Student: A loop proline stands out on a mostly helical site of this target, the stress responsive alpha-beta barrel from Alteromonas. What are we starting from?

The target sequence, possibly a single domain: MTDIKRRQFVTSAGALASFAVLPASASSPSSLPSASAKSSSMKNSMLPPILHMVYFWLNNPGSNEDRAKLIAGLESLKAIPQIHSLHIGVPANTLKRDVIDNSFDVSELMFFESIEAQNEYQSHPIHKQFVEQCSDLWRKVIVRDSVSV

The starting minibinder: QSEEEEIEEEAEFEAGRLAYLNYLVALASGKVSEEEAEKKYEELFELYYEGFKEKFRRERAAERKAKQAQ

Computed backbone of the complex, before any changes:
Amino acid sequence: MTDIKRRQFVTSAGALASFAVLPASASSPSSLPSASAKSSSMKNSMLPPILHMVYFWLNNPGSNEDRAKLIAGLESLKAIPQIHSLHIGVPANTLKRDVIDNSFDVSELMFFESIEAQNEYQSHPIHKQFVEQCSDLWRKVIVRDSVSV
Amino acid sequence: QSEEEEIEEEAEFEAGRLAYLNYLVALASGKVSEEEAEKKYEELFELYYEGFKEKFRRERAAERKAKQAQ
């Protein structure tokens, strides 16, 4: 391990709780009732138009180890520049309702600025590494892509 | 400190964090030696480091553009 990688190895062992992925994104508060800042404020508050939703069913849904491996693989996708934002989840313990499908084991939600950004994500080396390491963990995947209105 | 130096420091930190997470998962599996896990850590660190640098460059550029639109 090189000196820089060893230094980061030691530092990372002590600092696993960091969540600061975006240094500064959309933020442009406008004064009330300023019209001069309205267009920038709207851009800063809006989500990107492409929503990519993925649900995974594990081969071994009782395996906490396999679930943790999949989640760690999904965490690695955060390094892909084309992803605007990423949420990784498990079925939520909300009130039971017949319309809620809690059968999945792990979920992934991503926003992209464009279809082109999503295509670049699909071919990204980090995404290929994820598929190589993790695709044996699941028996089923469902993808739903939508565009904002 | 220059913007590029800040980007490199942030990318180094985030890449290390994620590569170390993968190292821990690999060791917990019991299927790889510590040496194999360390080698994988180094490979993933390089891959994640380049990804985060590009990501943070894009974010800084977008921030400058938003400020110019004020």
């Amino acid at each position: 391990m090189t000196d820089i990688k060893r230094r980061q190895f030691v530092t990372s062992a002590g600092a696993l709780a960091s969540f600061a992925v975006l240094p500064a994104s959309a933020s442009s508060p406008s004064s009330l009732p300023s019209a001069s800042a309205k267009s920038s404020s709207m851009k800063n508050s809006m989500l990107p138009p492409i929503l990519h939703m993925v649900y995974f069913w594990l081969n071994n849904p009782g395996s906490n180890e396999d679930r943790a491996k999949l989640i760690a693989g999904l965490e690695s996708l955060k390094a892909i520049p084309q992803i605007h934002s990423l949420h990784i989840g498990v079925p939520a313990n909300t009130l039971k309702r017949d319309v809620i499908d809690n059968s999945f084991d792990v979920s992934e939600l991503m926003f992209f600025e464009s279809i082109e950004a999503q295509n670049e994500y699909q071919s990204h080396p980090i995404h290929k590494q994820f598929v190589e390491q993790c695709s044996d963990l699941w028996r089923k995947v469902i993808v739903r892509d939508s565009v904002s209105v | 400190q220059s913007e590029e130096e800040e980007i490199e420091e942030e990318a180094e930190f985030e890449a290390g964090r994620l590569a170390y997470l993968n190292y821990l998962v690999a060791l917990a599996s019991g299927k790889v030696s510590e040496e194999e896990a360390e080698k994988k850590y180094e490979e993933l660190f390089e891959l994640y480091y380049e990804g985060f640098k590009e990501k943070f460059r894009r974010e800084r550029a977008a921030e400058r553009k938003a400020k110019q639109a004020q």

Tutor: The binder's first helix lies against the target's Ser12, Leu16 and Ala72, while its second reaches Lys5, Ile126 and that proline, Pro81. All structures and binding effects here are inferred by computation, not observed. Each step swaps binder residues in the reference, the best design so far.

Student: Is predicted binding worse or better with Leu18→Gln/Phe56→Tyr?

Tutor: Worse. Leu18 rests against the target's Glu75, whereas the polar glutamine meets Ser76. The binder shifts, and its Tyr20, Leu21 and Tyr23 each lose a contact. Position 56 has no steady partner either way, so I suspect the lost leucine, though neither swap is tested alone.

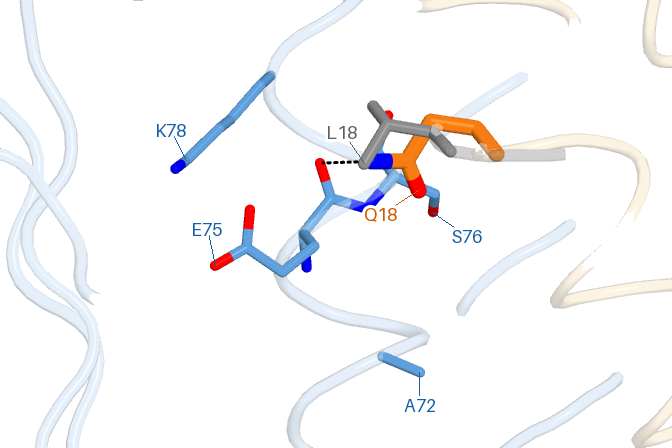
Leu18→Gln near the target's Glu75 and Ser76, with the old side chain gray, the new one orange and target residues blue. These views use one predicted model apiece and draw its polar contacts as dashes; a bond that most other predictions lack is treated as absent in the text.

Student: I only have budget for variants predicted to improve binding. Does Arg17→Met/Arg60→Glu qualify?

Tutor: It doesn't; predicted binding is flat. Methionine keeps arginine's backbone hydrogen bond to the target's Ser12 and its contact with Leu16. It also gains the target's Ala15, but the binder's Phe13 loses that residue, perhaps an even trade. Position 60 stays clear of the interface.

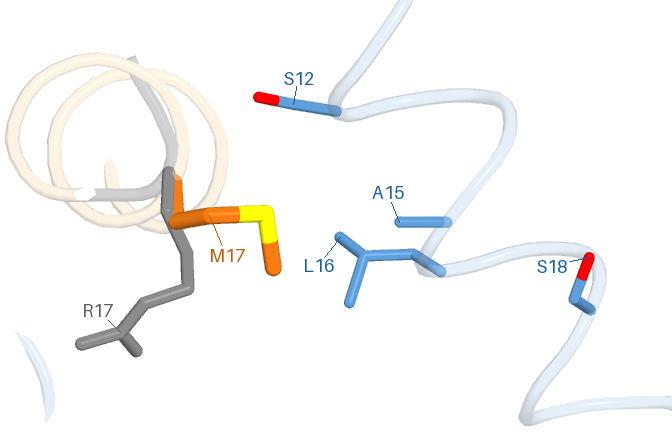
Arg17→Met beside the target's Ser12, Ala15 and Leu16.

Student: Would Phe13→Arg/Ala28→Ser be a step backward?

Tutor: No, a predicted step forward, and the new reference. Arg13 gives up phenylalanine's packing on the target's Ala15 and only grazes Gln8, while Ser28 newly brushes the target's Glu65. The gain may lie elsewhere: the binder's Tyr41 adds a hydrogen bond to the target's Lys5 backbone, and its Phe45 meets the target's Ile4.

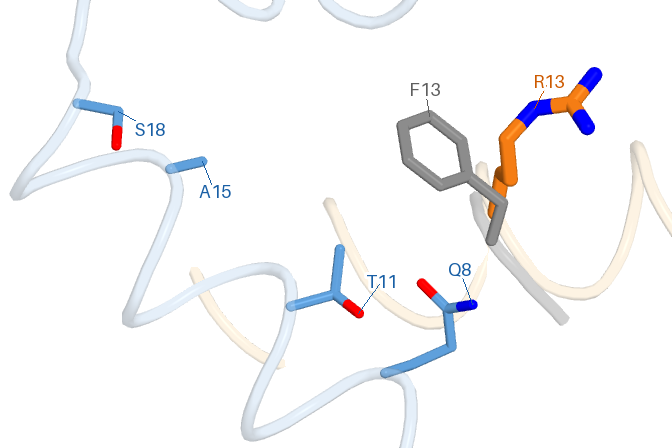
Phe13→Arg near the target's Gln8 and Ala15.

Student: Is binding preserved in the Glu46→Lys variant?

Tutor: Yes, essentially preserved in the prediction, so the reference stands. Glu46 forms a salt bridge with the target's Lys5; lysine, carrying the opposite charge, finds no lasting partner, and the binder moves. That bridge appears dispensable.

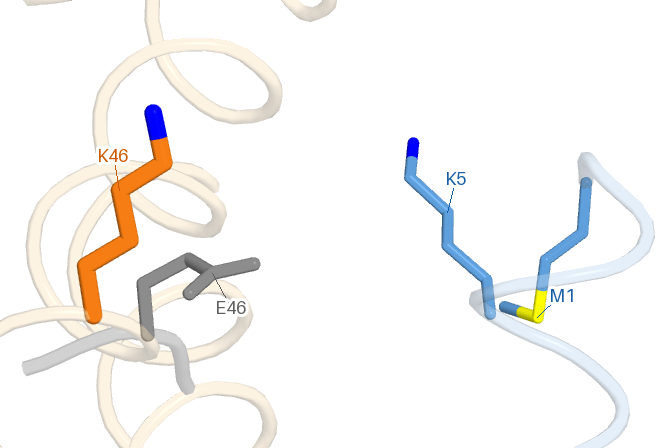
Glu46→Lys near the target's Met1 and Lys5.

Student: Does Arg17→Ala/Leu47→Phe make this a weaker binder?

Tutor: Yes, far weaker by prediction, with no trustworthy placement on the target. In the reference, Arg17 only skims the target's Ser12 and Glu75, while Leu47 nestles against Pro125 and Ile126. A rigid ring might not fit there, but alanine could also be responsible.

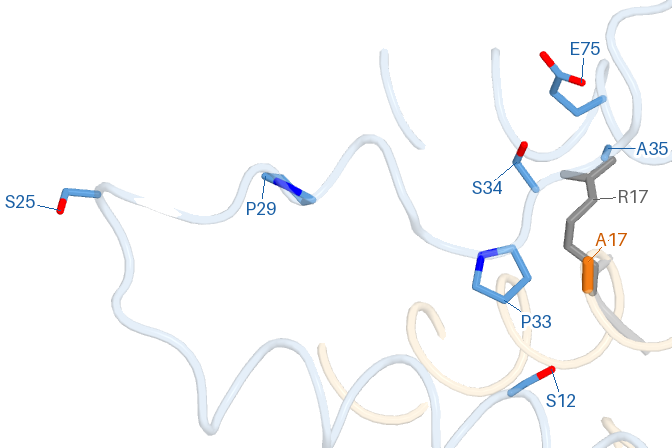
Arg17→Ala, with target residues including Ser12 and Glu75.

Student: Is predicted binding worse or better with Ala26→Met/Tyr49→Arg/Glu59→Gln?

Tutor: Better, and all three carry forward. Met26 just reaches the target's Gln133, which alanine does not. Arg49 drops tyrosine's contact with the target's Met1, and position 59 remains unengaged. Meanwhile, the binder's Asn22 and Lys40 gain hydrogen bonds to the target's Gln133 and Gln129, respectively. Those may explain the gain, but no single swap can claim it.

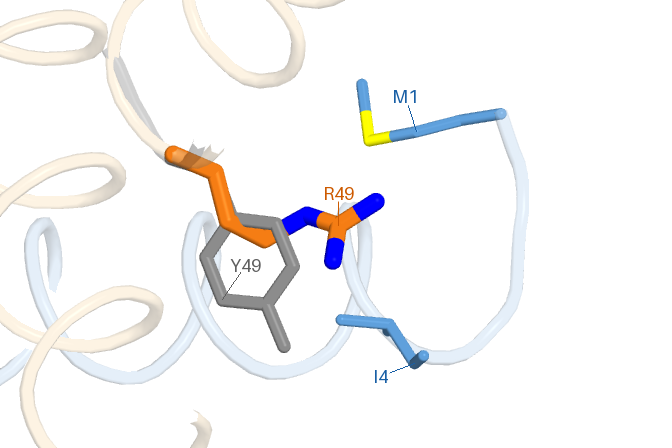
Tyr49→Arg near the target's Met1 and Ile4.

Student: Does Glu12→Ser/Phe45→Ile qualify for my improvements-only budget?

Tutor: It doesn't; expected binding goes down. Both original residues lean on the target's Ile4 and Gln8, and Phe45 also covers Lys5. Their smaller replacements hold none of these, perhaps for lack of reach, and the binder repositions.

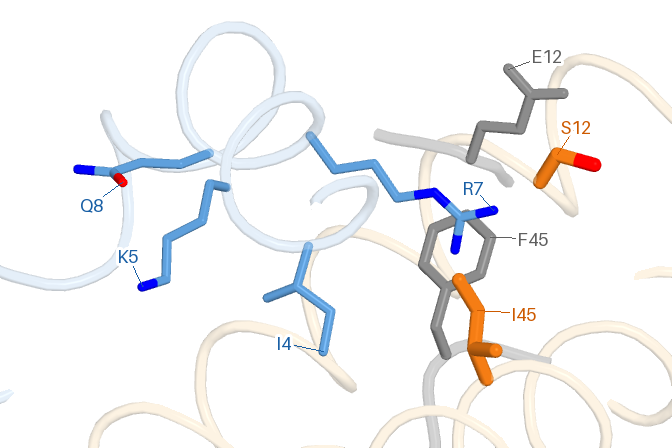
Glu12→Ser/Phe45→Ile beside the target's Ile4, Lys5 and Gln8.

Student: Would Arg17→Asp/Glu42→Lys/Leu47→Ile set the binder back?

Tutor: Yes, modelled binding worsens sharply. Lys42 loses glutamate's hydrogen bond to the target's Met1 backbone and its packing on Met1 and Lys5. Ile47 keeps the target's Ile126 but not Pro125. Asp17 trades a light touch on the target's Ser12 for a salt bridge with Arg6, yet the shifted binder loses its hydrogen bonds to Gln129 and Gln133. A new charge pair evidently cannot compensate.

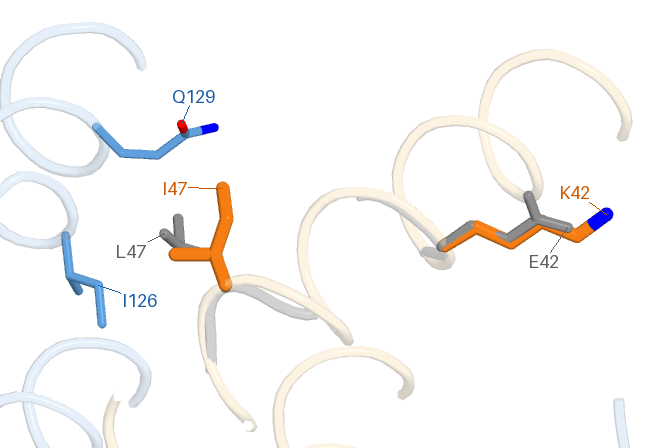
Leu47→Ile/Glu42→Lys, with the old binder laid onto the new pose and the target's Ile126 and Gln129 drawn.

Student: Does binding survive Tyr41→Val/Glu46→Gln/Gly51→Thr?

Tutor: No, it's greatly reduced in the prediction, and no reliable arrangement emerges. Tyr41 lies across the target's Met1, Lys5 and Phe9, making backbone hydrogen bonds that valine's side chain cannot. Gly51 sits close to the target's Ala79 and Pro81, where threonine might crowd. Since Glu46's salt bridge proved expendable earlier, I suspect the other two swaps.

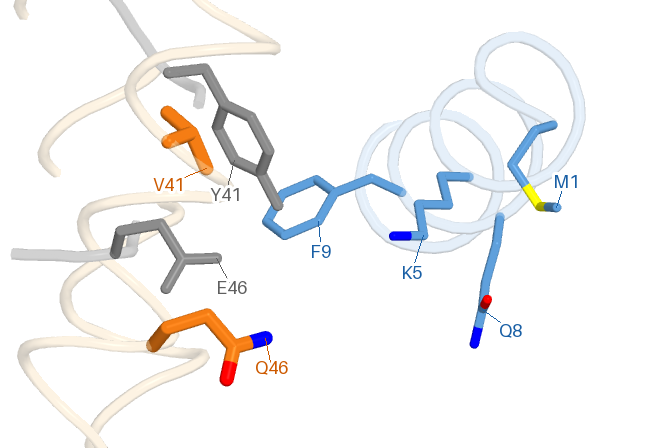
Tyr41→Val/Glu46→Gln near the target's Met1, Lys5 and Phe9.

Student: Does Tyr48→Phe weaken the binder?

Tutor: Yes, it's predicted to be weaker. Both rings sit against the target's Ser76, Ala79 and Ile126, but the binder shifts and its Tyr20 leaves the target's Ser12. The hydroxyl may suit this partly polar patch, although the contacts don't show how.

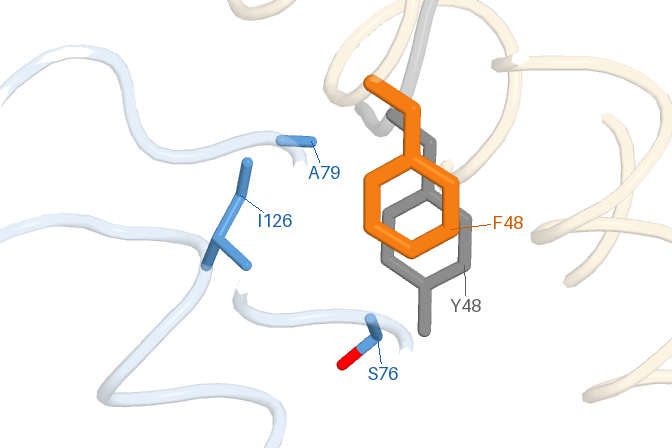
Tyr48→Phe against the target's Ser76, Ala79 and Ile126.

Student: Is predicted binding worse or better with Glu12→Lys/Arg17→Phe/Glu54→Asp?

Tutor: Much worse. Lys12 loses glutamate's hold on the target's Ile4 and Gln8, and Phe17 lacks even arginine's faint contact with Ser12. Asp54 still meets the target's Pro81. The binder moves, possibly because lysine is unwelcome near the target's basic N-terminal stretch, but the swaps can't be separated.

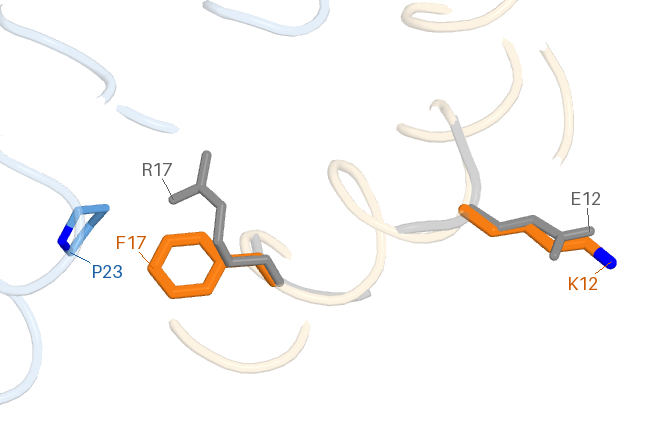
Glu12→Lys/Arg17→Phe, with the old binder laid onto the new pose and the target's Pro23 drawn.

Student: Does Asn22→Met earn a place in my budget?

Tutor: It does; predicted binding goes up, making this the reference. Asparagine hydrogen-bonds to the target's Gln133, whereas methionine packs against Ala72, Gly73 and Gln133. Those small residues probably leave room for a long, flexible, nonpolar chain. As the binder resettles, its Ser28 hydrogen-bonds to the target's Lys69, and its Lys31 forms a salt bridge with the target's Asp136.

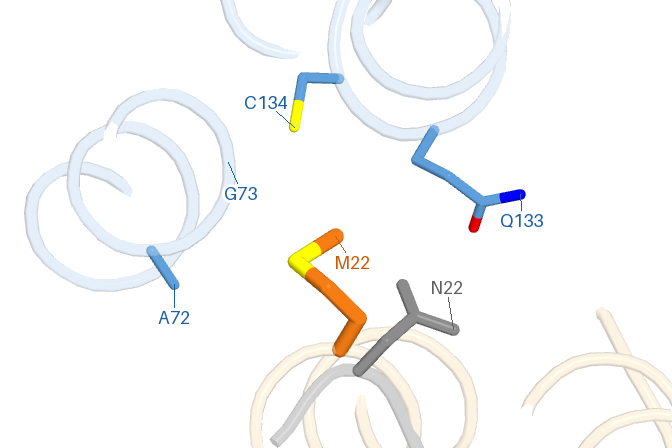
Asn22→Met beside the target's Ala72, Gly73 and Gln133.

Student: Would Met22→Leu/Tyr41→Gly/Leu47→Arg be a step backward?

Tutor: Yes, a large one in the model. Leu22 only grazes the patch methionine fills. Arg47 keeps the target's Ile126 and hydrogen-bonds to Gln129, but loses Pro125. Tyr41 has no steady contact in this reference, though glycine could destabilize its helix. The displaced binder gains salt bridges to the target's Lys5 and Arg7 but forfeits the bond to Lys69.

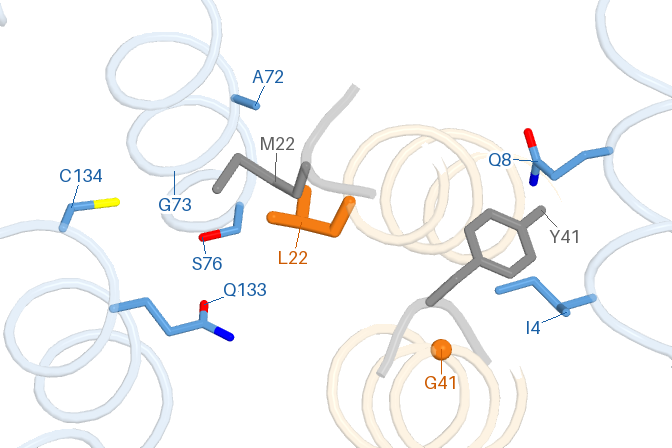
Met22→Leu/Tyr41→Gly, with target residues including Ile4, Ala72 and Gln133.

Student: Is binding preserved with Tyr20→Phe?

Tutor: Yes, the prediction is essentially level. Tyrosine lies on the target's Leu16 and Phe19; after a shift, phenylalanine merely brushes Phe9. This hydroxyl seems unnecessary, though the contacts don't explain why the lost packing costs so little.

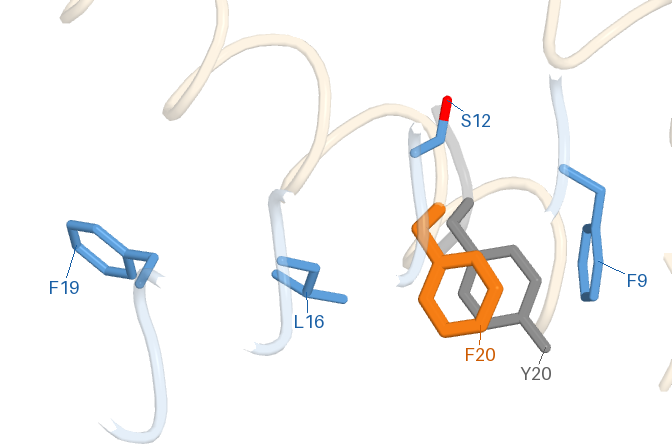
Tyr20→Phe near the target's Phe9, Leu16 and Phe19.

Student: Does Leu21→Ile make it a weaker binder?

Tutor: No, computed binding is about unchanged. Leucine contacts the target's Phe19 and Ala72, while isoleucine hardly reaches Ala72, and the binder's Leu47 slips off the target's Ile126. Either nonpolar shape seems tolerated, despite the thinner contact.

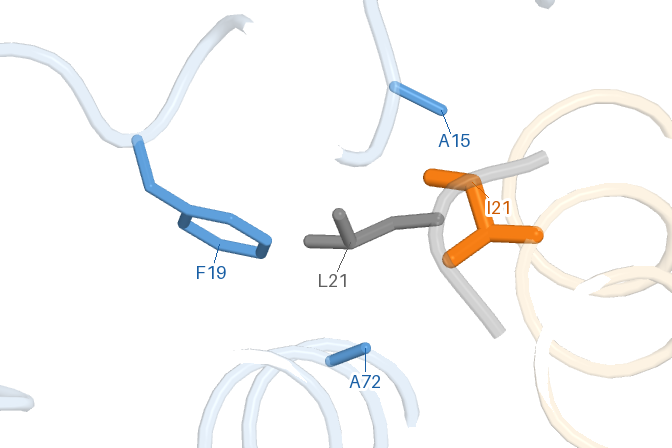
Leu21→Ile near the target's Phe19 and Ala72.

Student: Is predicted binding worse or better with Glu54→Pro?

Tutor: Worse. Both residues touch the target's Pro81, but the binder shifts and its Arg58 loses Pro81. Proline lacks the backbone hydrogen a helix needs, so it may distort the turn carrying Arg58.

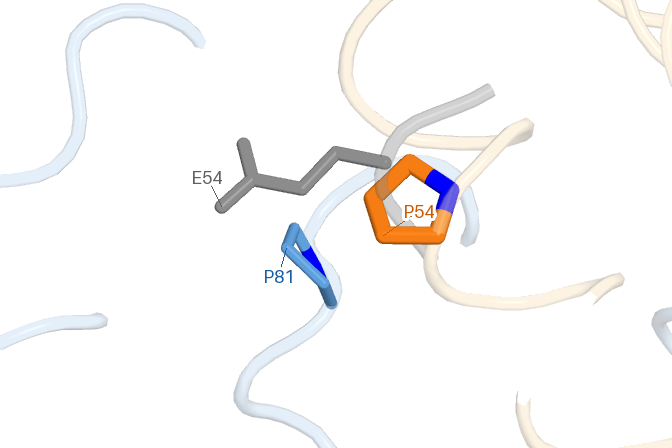
Glu54→Pro beside the target's Pro81.

Student: And does Met26→Ser qualify for the budget?

Tutor: It doesn't; expected binding is flat. Serine replaces methionine's packing on the target's Gln133 with a hydrogen bond to it, while the binder's Leu21 loses the target's Ala72. Glutamine offers both a nonpolar stem and a polar tip, which may be why either works.

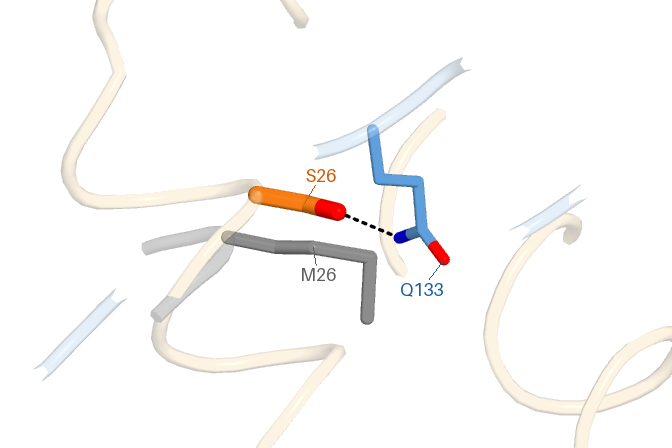
Met26→Ser beside the target's Gln133.

Student: Would Glu38→Leu/Tyr48→Lys be a setback?

Tutor: Yes, predicted binding falls steeply. Leu38 exchanges a glancing contact with the target's Met1 for packing on Ile4. Lys48 retains the target's Ser76 and Ala79 but loses Ile126, and the binder's Met22 and Lys40 lose the target's Ala72 and Gln129, respectively. Since even phenylalanine falls short at 48, losing tyrosine is the likelier cause.

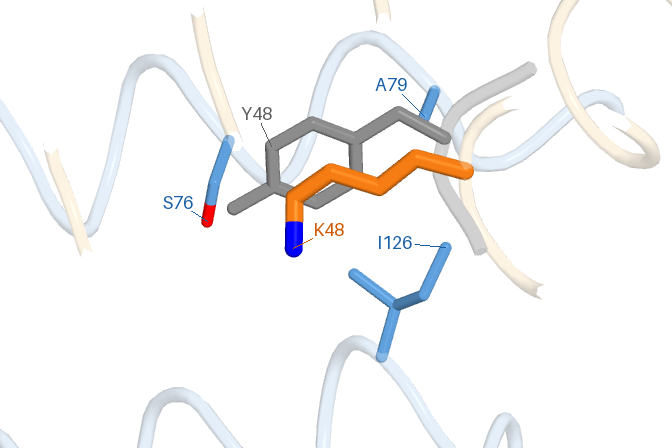
Tyr48→Lys near the target's Ser76, Ala79 and Ile126.

Student: Which design comes out best overall?

Tutor: The one carrying Phe13→Arg/Asn22→Met/Ala26→Met/Ala28→Ser/Tyr49→Arg/Glu59→Gln. It is predicted to bind far better than the start, with a confidently modelled interface.

Its sequence: QSEEEEIEEEAEREAGRLAYLMYLVMLSSGKVSEEEAEKKYEELFELYREGFKEKFRRQRAAERKAKQAQ

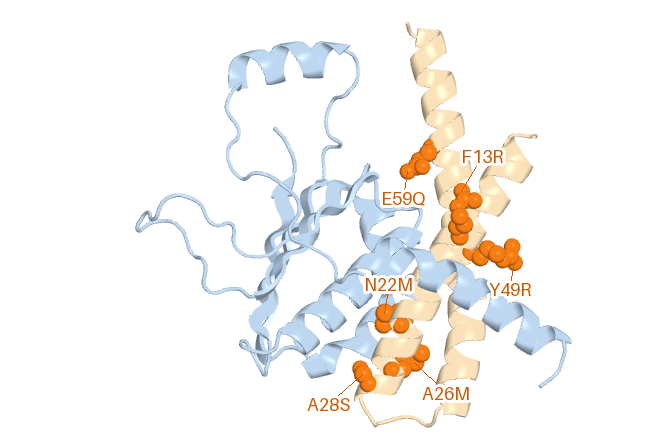
The final complex, with the target pale blue, the binder pale orange and side chains that differ from the start as orange spheres.

Student: So what does this target want from a binder?

Tutor: The predictions favor methionine at binder position 22, against the target's Ala72, Gly73 and Gln133, and tyrosine at 48, against Ser76, Ala79 and Ile126. Single swaps support both. Leucine at 47, on the target's Pro125 and Ile126, also looks preferable, though its replacements always come with other swaps.

The binder's nonpolar 20, 21 and 24 cover the target's Phe19, with some latitude at 20 and 21, and position 26 accepts methionine or serine. Polar support comes from the binder's Ser28, Lys31 and Lys40, paired with the target's Lys69, Asp136 and Gln129, respectively. The binder's Phe52 rests on the target's Lys78 and Ala79, while its Glu54, Lys55 and Arg58 gather around the target's Pro81.

The predictions argue against proline at 54, removing the hydroxyl at 48, and chasing new salt bridges at the expense of this packing.